Interviewer: One isoleucine on a strand of the target has three binder side chains gathered around it. The target is the bacterial RQC P-site tRNA stabilizing factor, and the binder is a nanobody.

Target sequence: MAKGNSRGEDVRLDKFLQLSRLVKRRVSAREACRGGRVQVNGRIARPGREVKVGDEITLIWGRKALTVKVLALPERSIPASQAKTLYSIIGEESIPSPEYQDFS

Starting nanobody: QVQLQESGGGLVQAGGSLRLSCAASGSDISRLPNGWYRQAPGKQRELVAVIVFALTEYADSVKGRFTISRDNAKNTVYLQMDSLRPEDTAVYYCNAKELRRGGQEYWGQGTQVTVSS

Where does that isoleucine fit in?

Designer: It is target I60, counting sequentially along each chain without antibody numbering. The binder's CDR2 covers it with V52, F53 and L55, while CDR3 reaches target E56 and E93. Every structure and outcome here is a computational prediction, with no measurement behind it.

Interviewer: The starting design is our reference, meaning the best so far. Is binding lower or higher after L55W+E57D+R101H?

Designer: Lower, by prediction, so the reference stays. In it, binder L55 rests on target R37 and I60, and binder E57 pairs with target R63. The variant cannot be placed reliably, so contacts don't explain the loss.

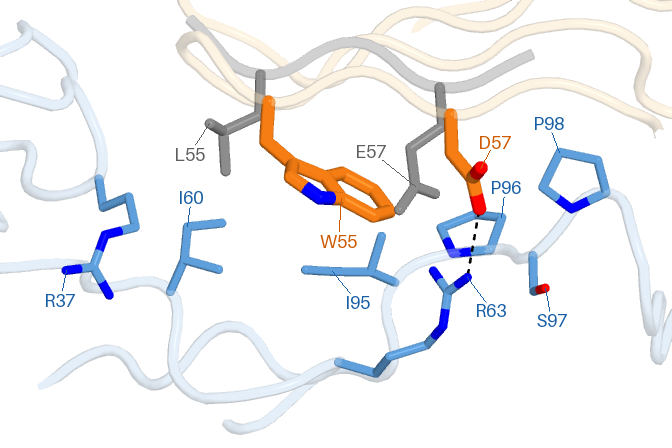
E57D and L55W near target R37, I60, R63 and P98, with old side chains gray, new ones orange and target residues blue. These views use one predicted model apiece and draw its polar contacts as dashes; the text goes by what most predictions agree on, which may be fewer bonds.

Interviewer: Is R101Y alone expected to enhance or reduce affinity?

Designer: Expected to enhance it, and it becomes the reference. The CDR3 arginine only grazes the target. Tyrosine lies along target I89 through E92, and its backbone hydrogen-bonds to that of target I90. The ring, the bond or both may help.

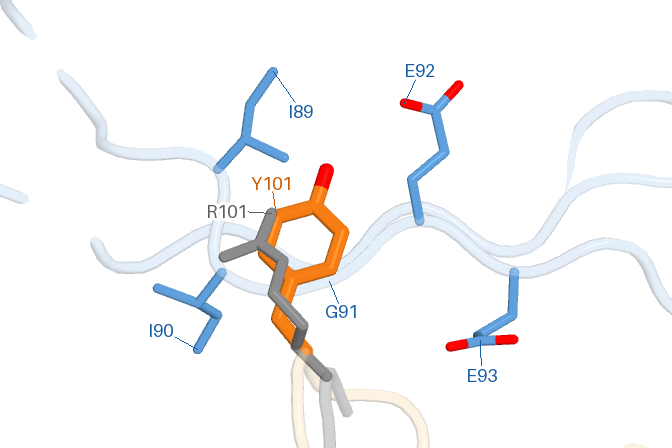
R101Y beside target I89 through E93.

Interviewer: Is the S30G+P33I variant a stronger binder?

Designer: Yes, it is predicted to be stronger, and both CDR1 changes are kept. Neither old residue holds a steady contact in the reference. Now the glycine backbone bonds to target Q39, and isoleucine meets target I95 and P96, a natural hydrophobic match. The credit can't be divided.

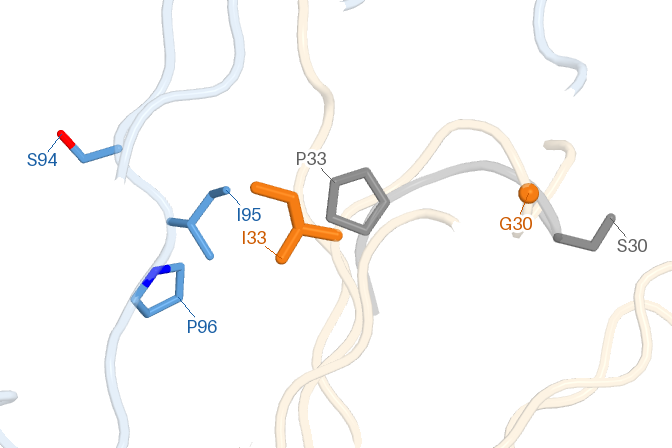
P33I and S30G, with target S94, I95 and P96.

Interviewer: Is it correct to say that Y58F outperforms the reference?

Designer: No, predicted binding is on par, so it isn't kept. Either CDR2 ring merely brushes target P98, suggesting that the hydroxyl does little.

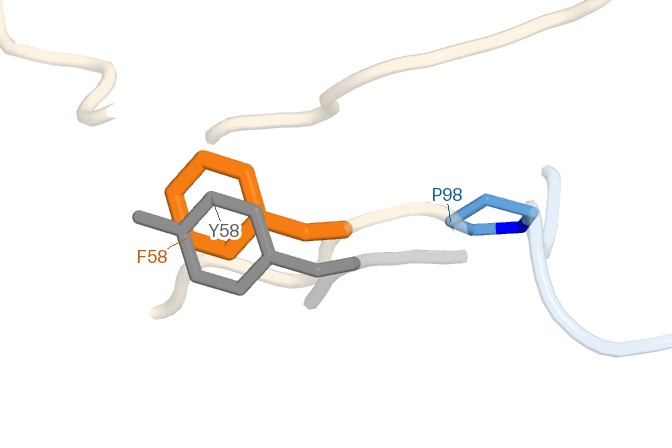
Y58F near target P98.

Interviewer: Does binding fall or rise after E57D+A59L?

Designer: Neither; it is computed to be essentially the same, and the reference stands. The shorter aspartate preserves the salt bridge to target R63. Leucine settles against target P98, but binder V50 loses that proline, perhaps an even trade.

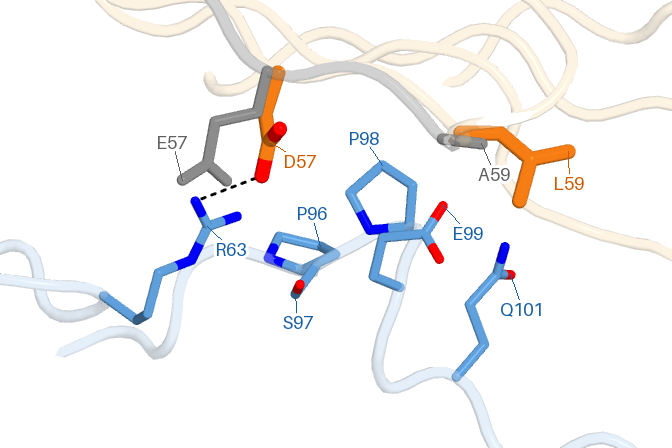
E57D and A59L, with target R63 and P96 through E99.

Interviewer: Is F53N+K97D+Y101K affinity-enhancing or affinity-reducing?

Designer: Expected to be sharply reducing, and it is dropped. Binder F53 loses a broad patch including target Q39, I44 and I60. In CDR3, aspartate replaces the lysine paired with target E93, and position 101 lets go of the target's I90 strand. The pose shifts, and no single change can be blamed.

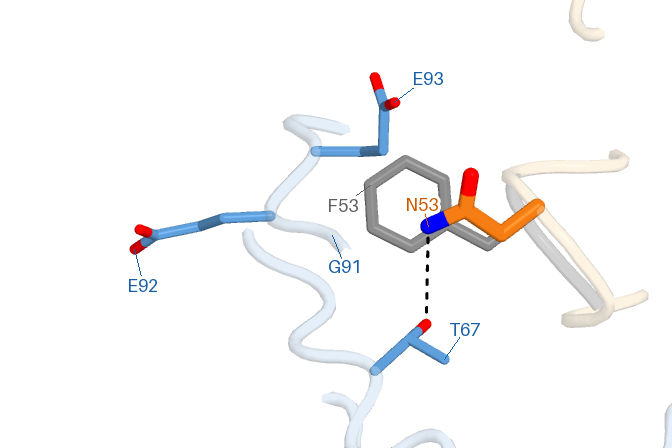
F53N, with the old binder laid onto the new pose and target T67 and G91 through E93 drawn.

Interviewer: Does E98K make a stronger binder?

Designer: No, it is predicted to bind about as well, and isn't adopted. Either CDR3 side chain hardly reaches target E93, which probably explains why reversing the charge matters so little.

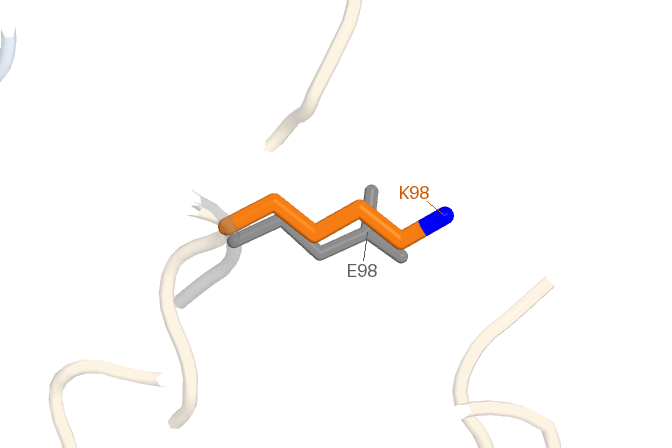
E98K, with no target residue near enough to draw.

Interviewer: Would A54L+Y101G outperform the reference?

Designer: Yes, it does in the predictions, and takes its place. Leucine in CDR2 reaches target G36 and I44, which alanine only skims. Glycine gives up the ring's contacts but retains the backbone bond to target I90. Binder K97 and G103 also gain hydrogen bonds to target S94 and E93. Glycine may let CDR3 settle better, though the leucine could equally be responsible.

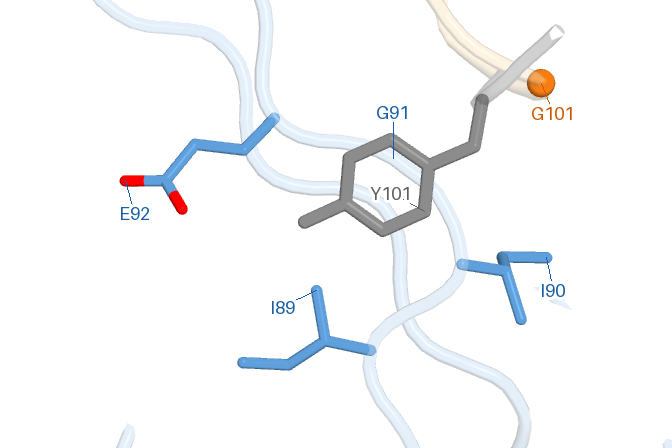
Y101G beside target I89 through E92.

Interviewer: Is binding lower or higher after L54G+E57K+G101Y?

Designer: Predicted to be lower, so the reference holds. Glycine surrenders the leucine's packing, and lysine cannot form the salt bridge to target R63. The tyrosine's contacts return, but the new bonds from binder K97 and G103 disappear. Any of these losses might contribute.

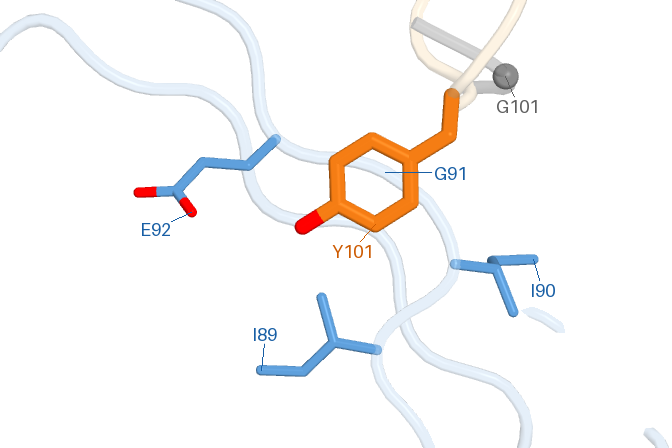
G101Y alongside target I89 through E92.

Interviewer: Should V50I+L54M+Y58R enhance or reduce affinity?

Designer: It is expected to do neither, and isn't carried forward. Isoleucine adds target P96 to the valine's contact with P98. Methionine keeps target I44 but loses G36, and arginine stays peripheral. These look like small exchanges.

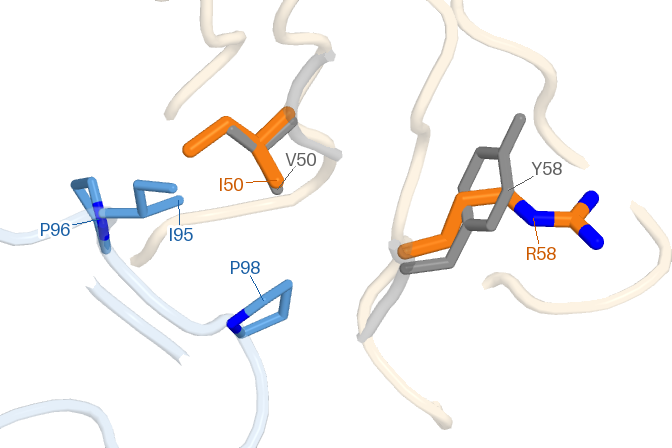
V50I and Y58R near target I95, P96 and P98.

Interviewer: Is the F53A+L55V variant stronger?

Designer: No, it is predicted to be far weaker, and is set aside. Of the phenylalanine's broad patch, alanine keeps only target I44. Valine keeps target R37 but loses I60. CDR3's backbone bonds to target T67 and I90 go too. Shrinking both side chains together may leave target I60 poorly covered.

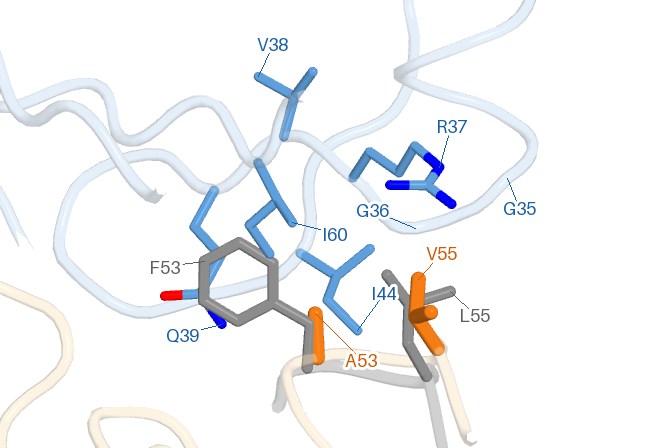
F53A and L55V, with target G35 through Q39, I44 and I60.

Interviewer: Is it fair to say that I33F+G103A beats the reference?

Designer: No, computed performance is level, so the reference remains. Phenylalanine covers target I95 and P96 as isoleucine does. Alanine retains the bond to target E93, which needs only backbone.

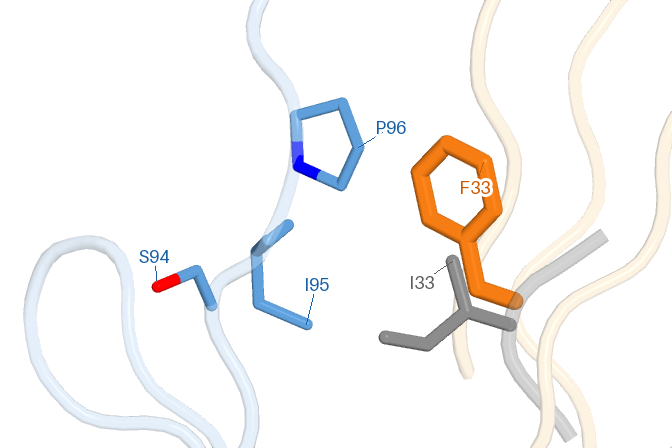
I33F near target S94, I95 and P96.

Interviewer: Which way does binding move after E57R+R100E?

Designer: Down, in the predictions, and neither change stays. Two salt bridges become like-charge pairs: binder R57 near target R63, and binder E100 near target E56. Despite a new bond from the arginine to the backbone of target G62, CDR3's bonds to target T67 and I90 are lost. Repulsion is plausible, but neither site is isolated.

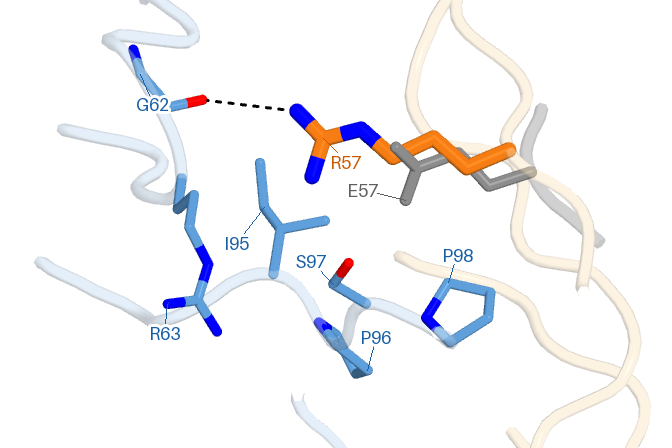
E57R, with target G62, R63 and I95 through P98.

Interviewer: Is F53A+L54G+E57K expected to be enhancing or reducing?

Designer: Expected to be enhancing, and it is the new reference. Alanine touches only target Q39, glycine swaps side-chain packing for a backbone bond with target G36, and lysine rests on target P98 without the salt bridge to R63. Meanwhile CDR1 gains two salt bridges, binder D28 to target R43 and binder R31 to target E56.

Each change has appeared in a losing combination, so context matters. With binder L55 intact, trimming both 53 and 54 may allow a closer seating.

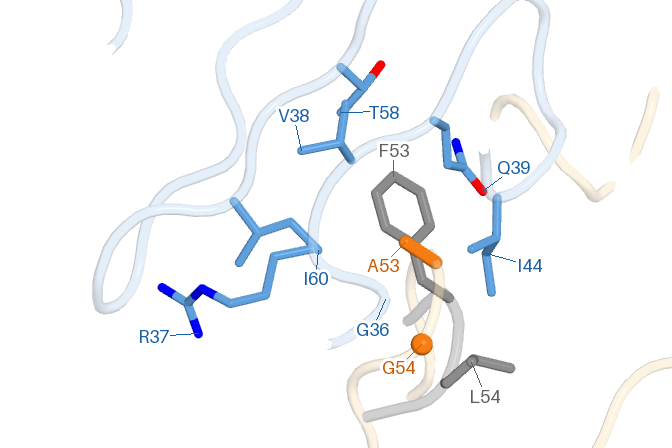
F53A and L54G, with target G36 through Q39, I44, T58 and I60.

Interviewer: Does V52D+L99Y bind more strongly?

Designer: No, predicted binding is far weaker, and the reference stays. Binder V52 sits on target I60 and I95, while binder L99 lies against target T58 and bonds through its backbone to T67. The variant has no trustworthy placement. Burying a charge against isoleucines or crowding in a ring could be costly, but that is conjecture.

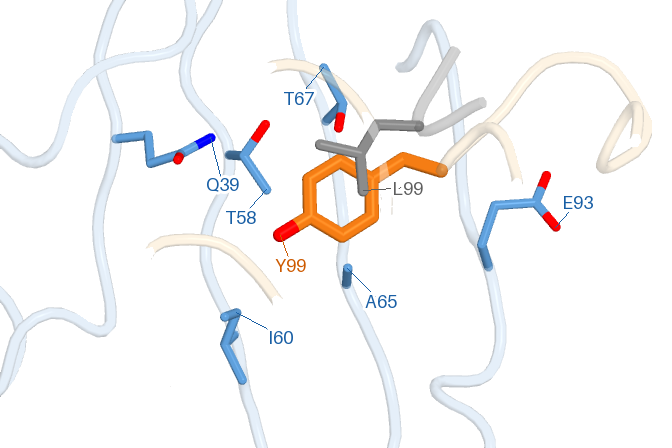
L99Y, with the variant laid onto the earlier design's pose near target T58, I60, A65 and T67.

Interviewer: Does G54S+K57R outperform the reference?

Designer: No, the predictions put them on par, and it isn't kept. Serine adds hydrogen bonds to the backbone of target G35 and G36, and arginine trades target P98 for a bond to G62. Binder L55 loses target I60, possibly offsetting those gains.

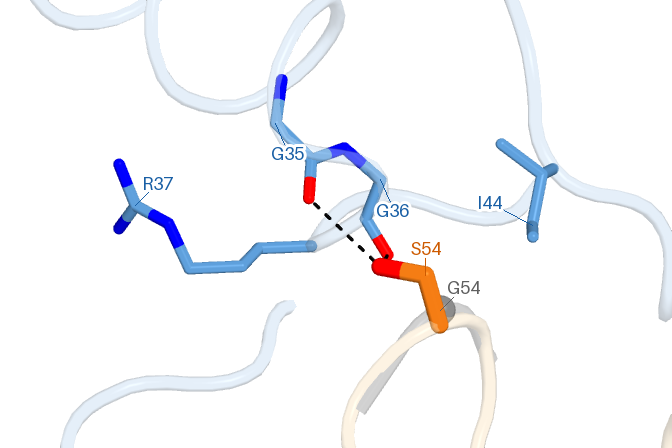
G54S beside target G35, G36, R37 and I44.

Interviewer: Is binding lower or higher after L55I+G102K?

Designer: Neither; modelled binding is essentially unchanged, as is the reference. Isoleucine still covers target I60, exchanging I95 for R37. The CDR3 lysine scarcely reaches target E93, so its charge probably adds little.

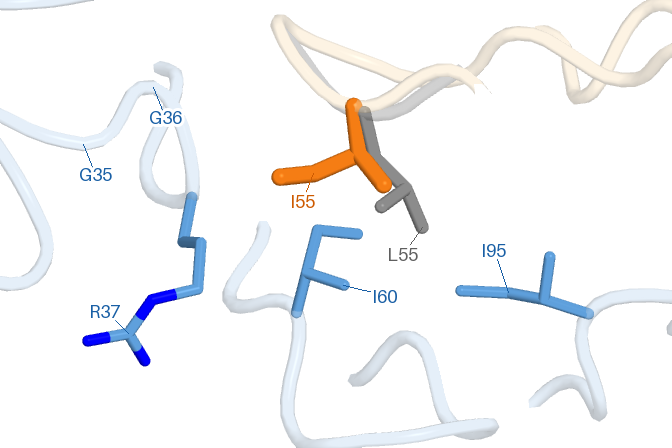
L55I near target R37, I60 and I95.

Interviewer: Would K57R+G101Y enhance or reduce affinity?

Designer: Neither is expected, and the reference holds. Arginine bonds to target G62 and tyrosine again lies along target I89 through E92, but binder L55 loses target I60 and binder K97 loses its bond to target S94. Glycine and tyrosine both bond to target I90, suggesting that the backbone counts for more than the ring.

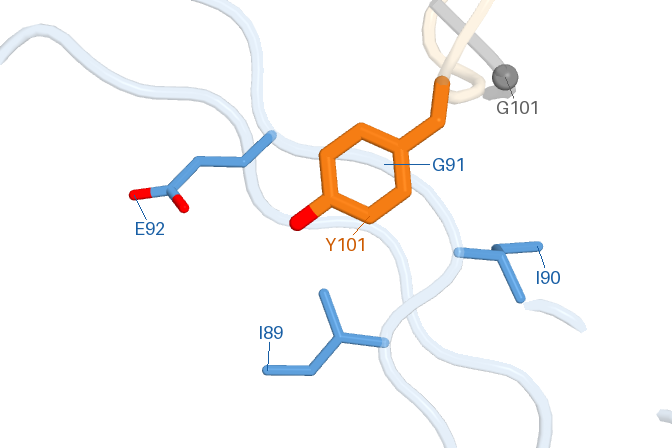
G101Y next to target I89 through E92.

Interviewer: Is the D28I+L55V variant a stronger binder?

Designer: No, it is predicted to bind about as well, and isn't adopted. Isoleucine forfeits the salt bridge to target R43, which therefore seems dispensable. Valine keeps target I60 this time, unlike in its earlier pairing with F53A, which may be why it is tolerated here.

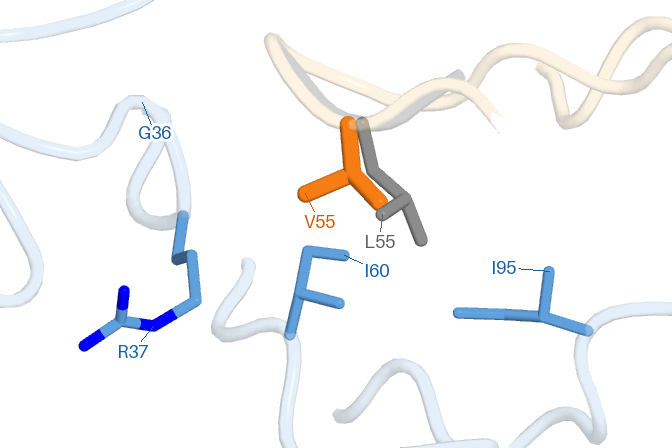
L55V near target G36, R37, I60 and I95.

Interviewer: Which design comes out best overall?

Designer: The reference established by F53A+L54G+E57K. Relative to the start it carries S30G+P33I+F53A+A54G+E57K+R101G. It is predicted to bind far better, with a confidently modelled interface.

Final nanobody: QVQLQESGGGLVQAGGSLRLSCAASGSDIGRLINGWYRQAPGKQRELVAVIVAGLTKYADSVKGRFTISRDNAKNTVYLQMDSLRPEDTAVYYCNAKELRGGGQEYWGQGTQVTVSS

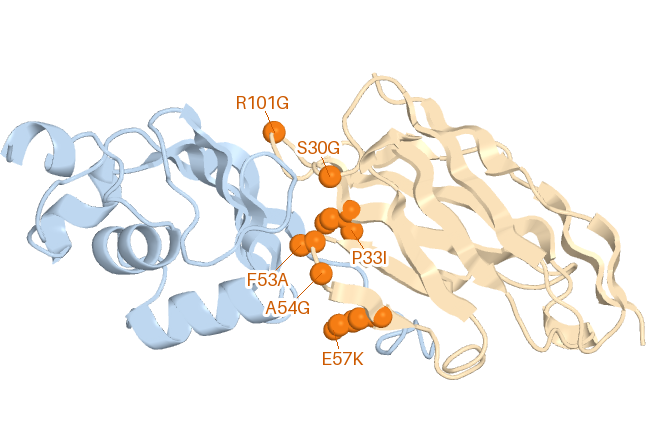
The final complex, with the target pale blue, the binder pale orange and side chains that differ from the start as orange spheres.

Interviewer: What does this target want from a binder?

Designer: The predictions favor hydrophobic cover for target I60 and I95, from valine at binder 52, an aliphatic residue at 55, and isoleucine or phenylalanine at 33. Framework L47 lies over target P96 through P98, and binder L99 covers target T58.

They favor backbone hydrogen bonds from binder 30 to target Q39, 54 to G36, 101 to I90 and 103 to E93, all made by glycine in the best design. They also favor positive side chains facing the target's acids: binder K97 at E93, and binder R31 and R100 at E56. Binder 58, 98 and 102 appear permissive.

Avoid acids at binder 52, 97 and 100, although each appears only alongside other changes. Treat binder 53 through 57 as a unit: small residues at 53 and 54 do well together with L55 and K57, while shrinking 53 and 55 in one step, with leucine still at 54, is strongly disfavored.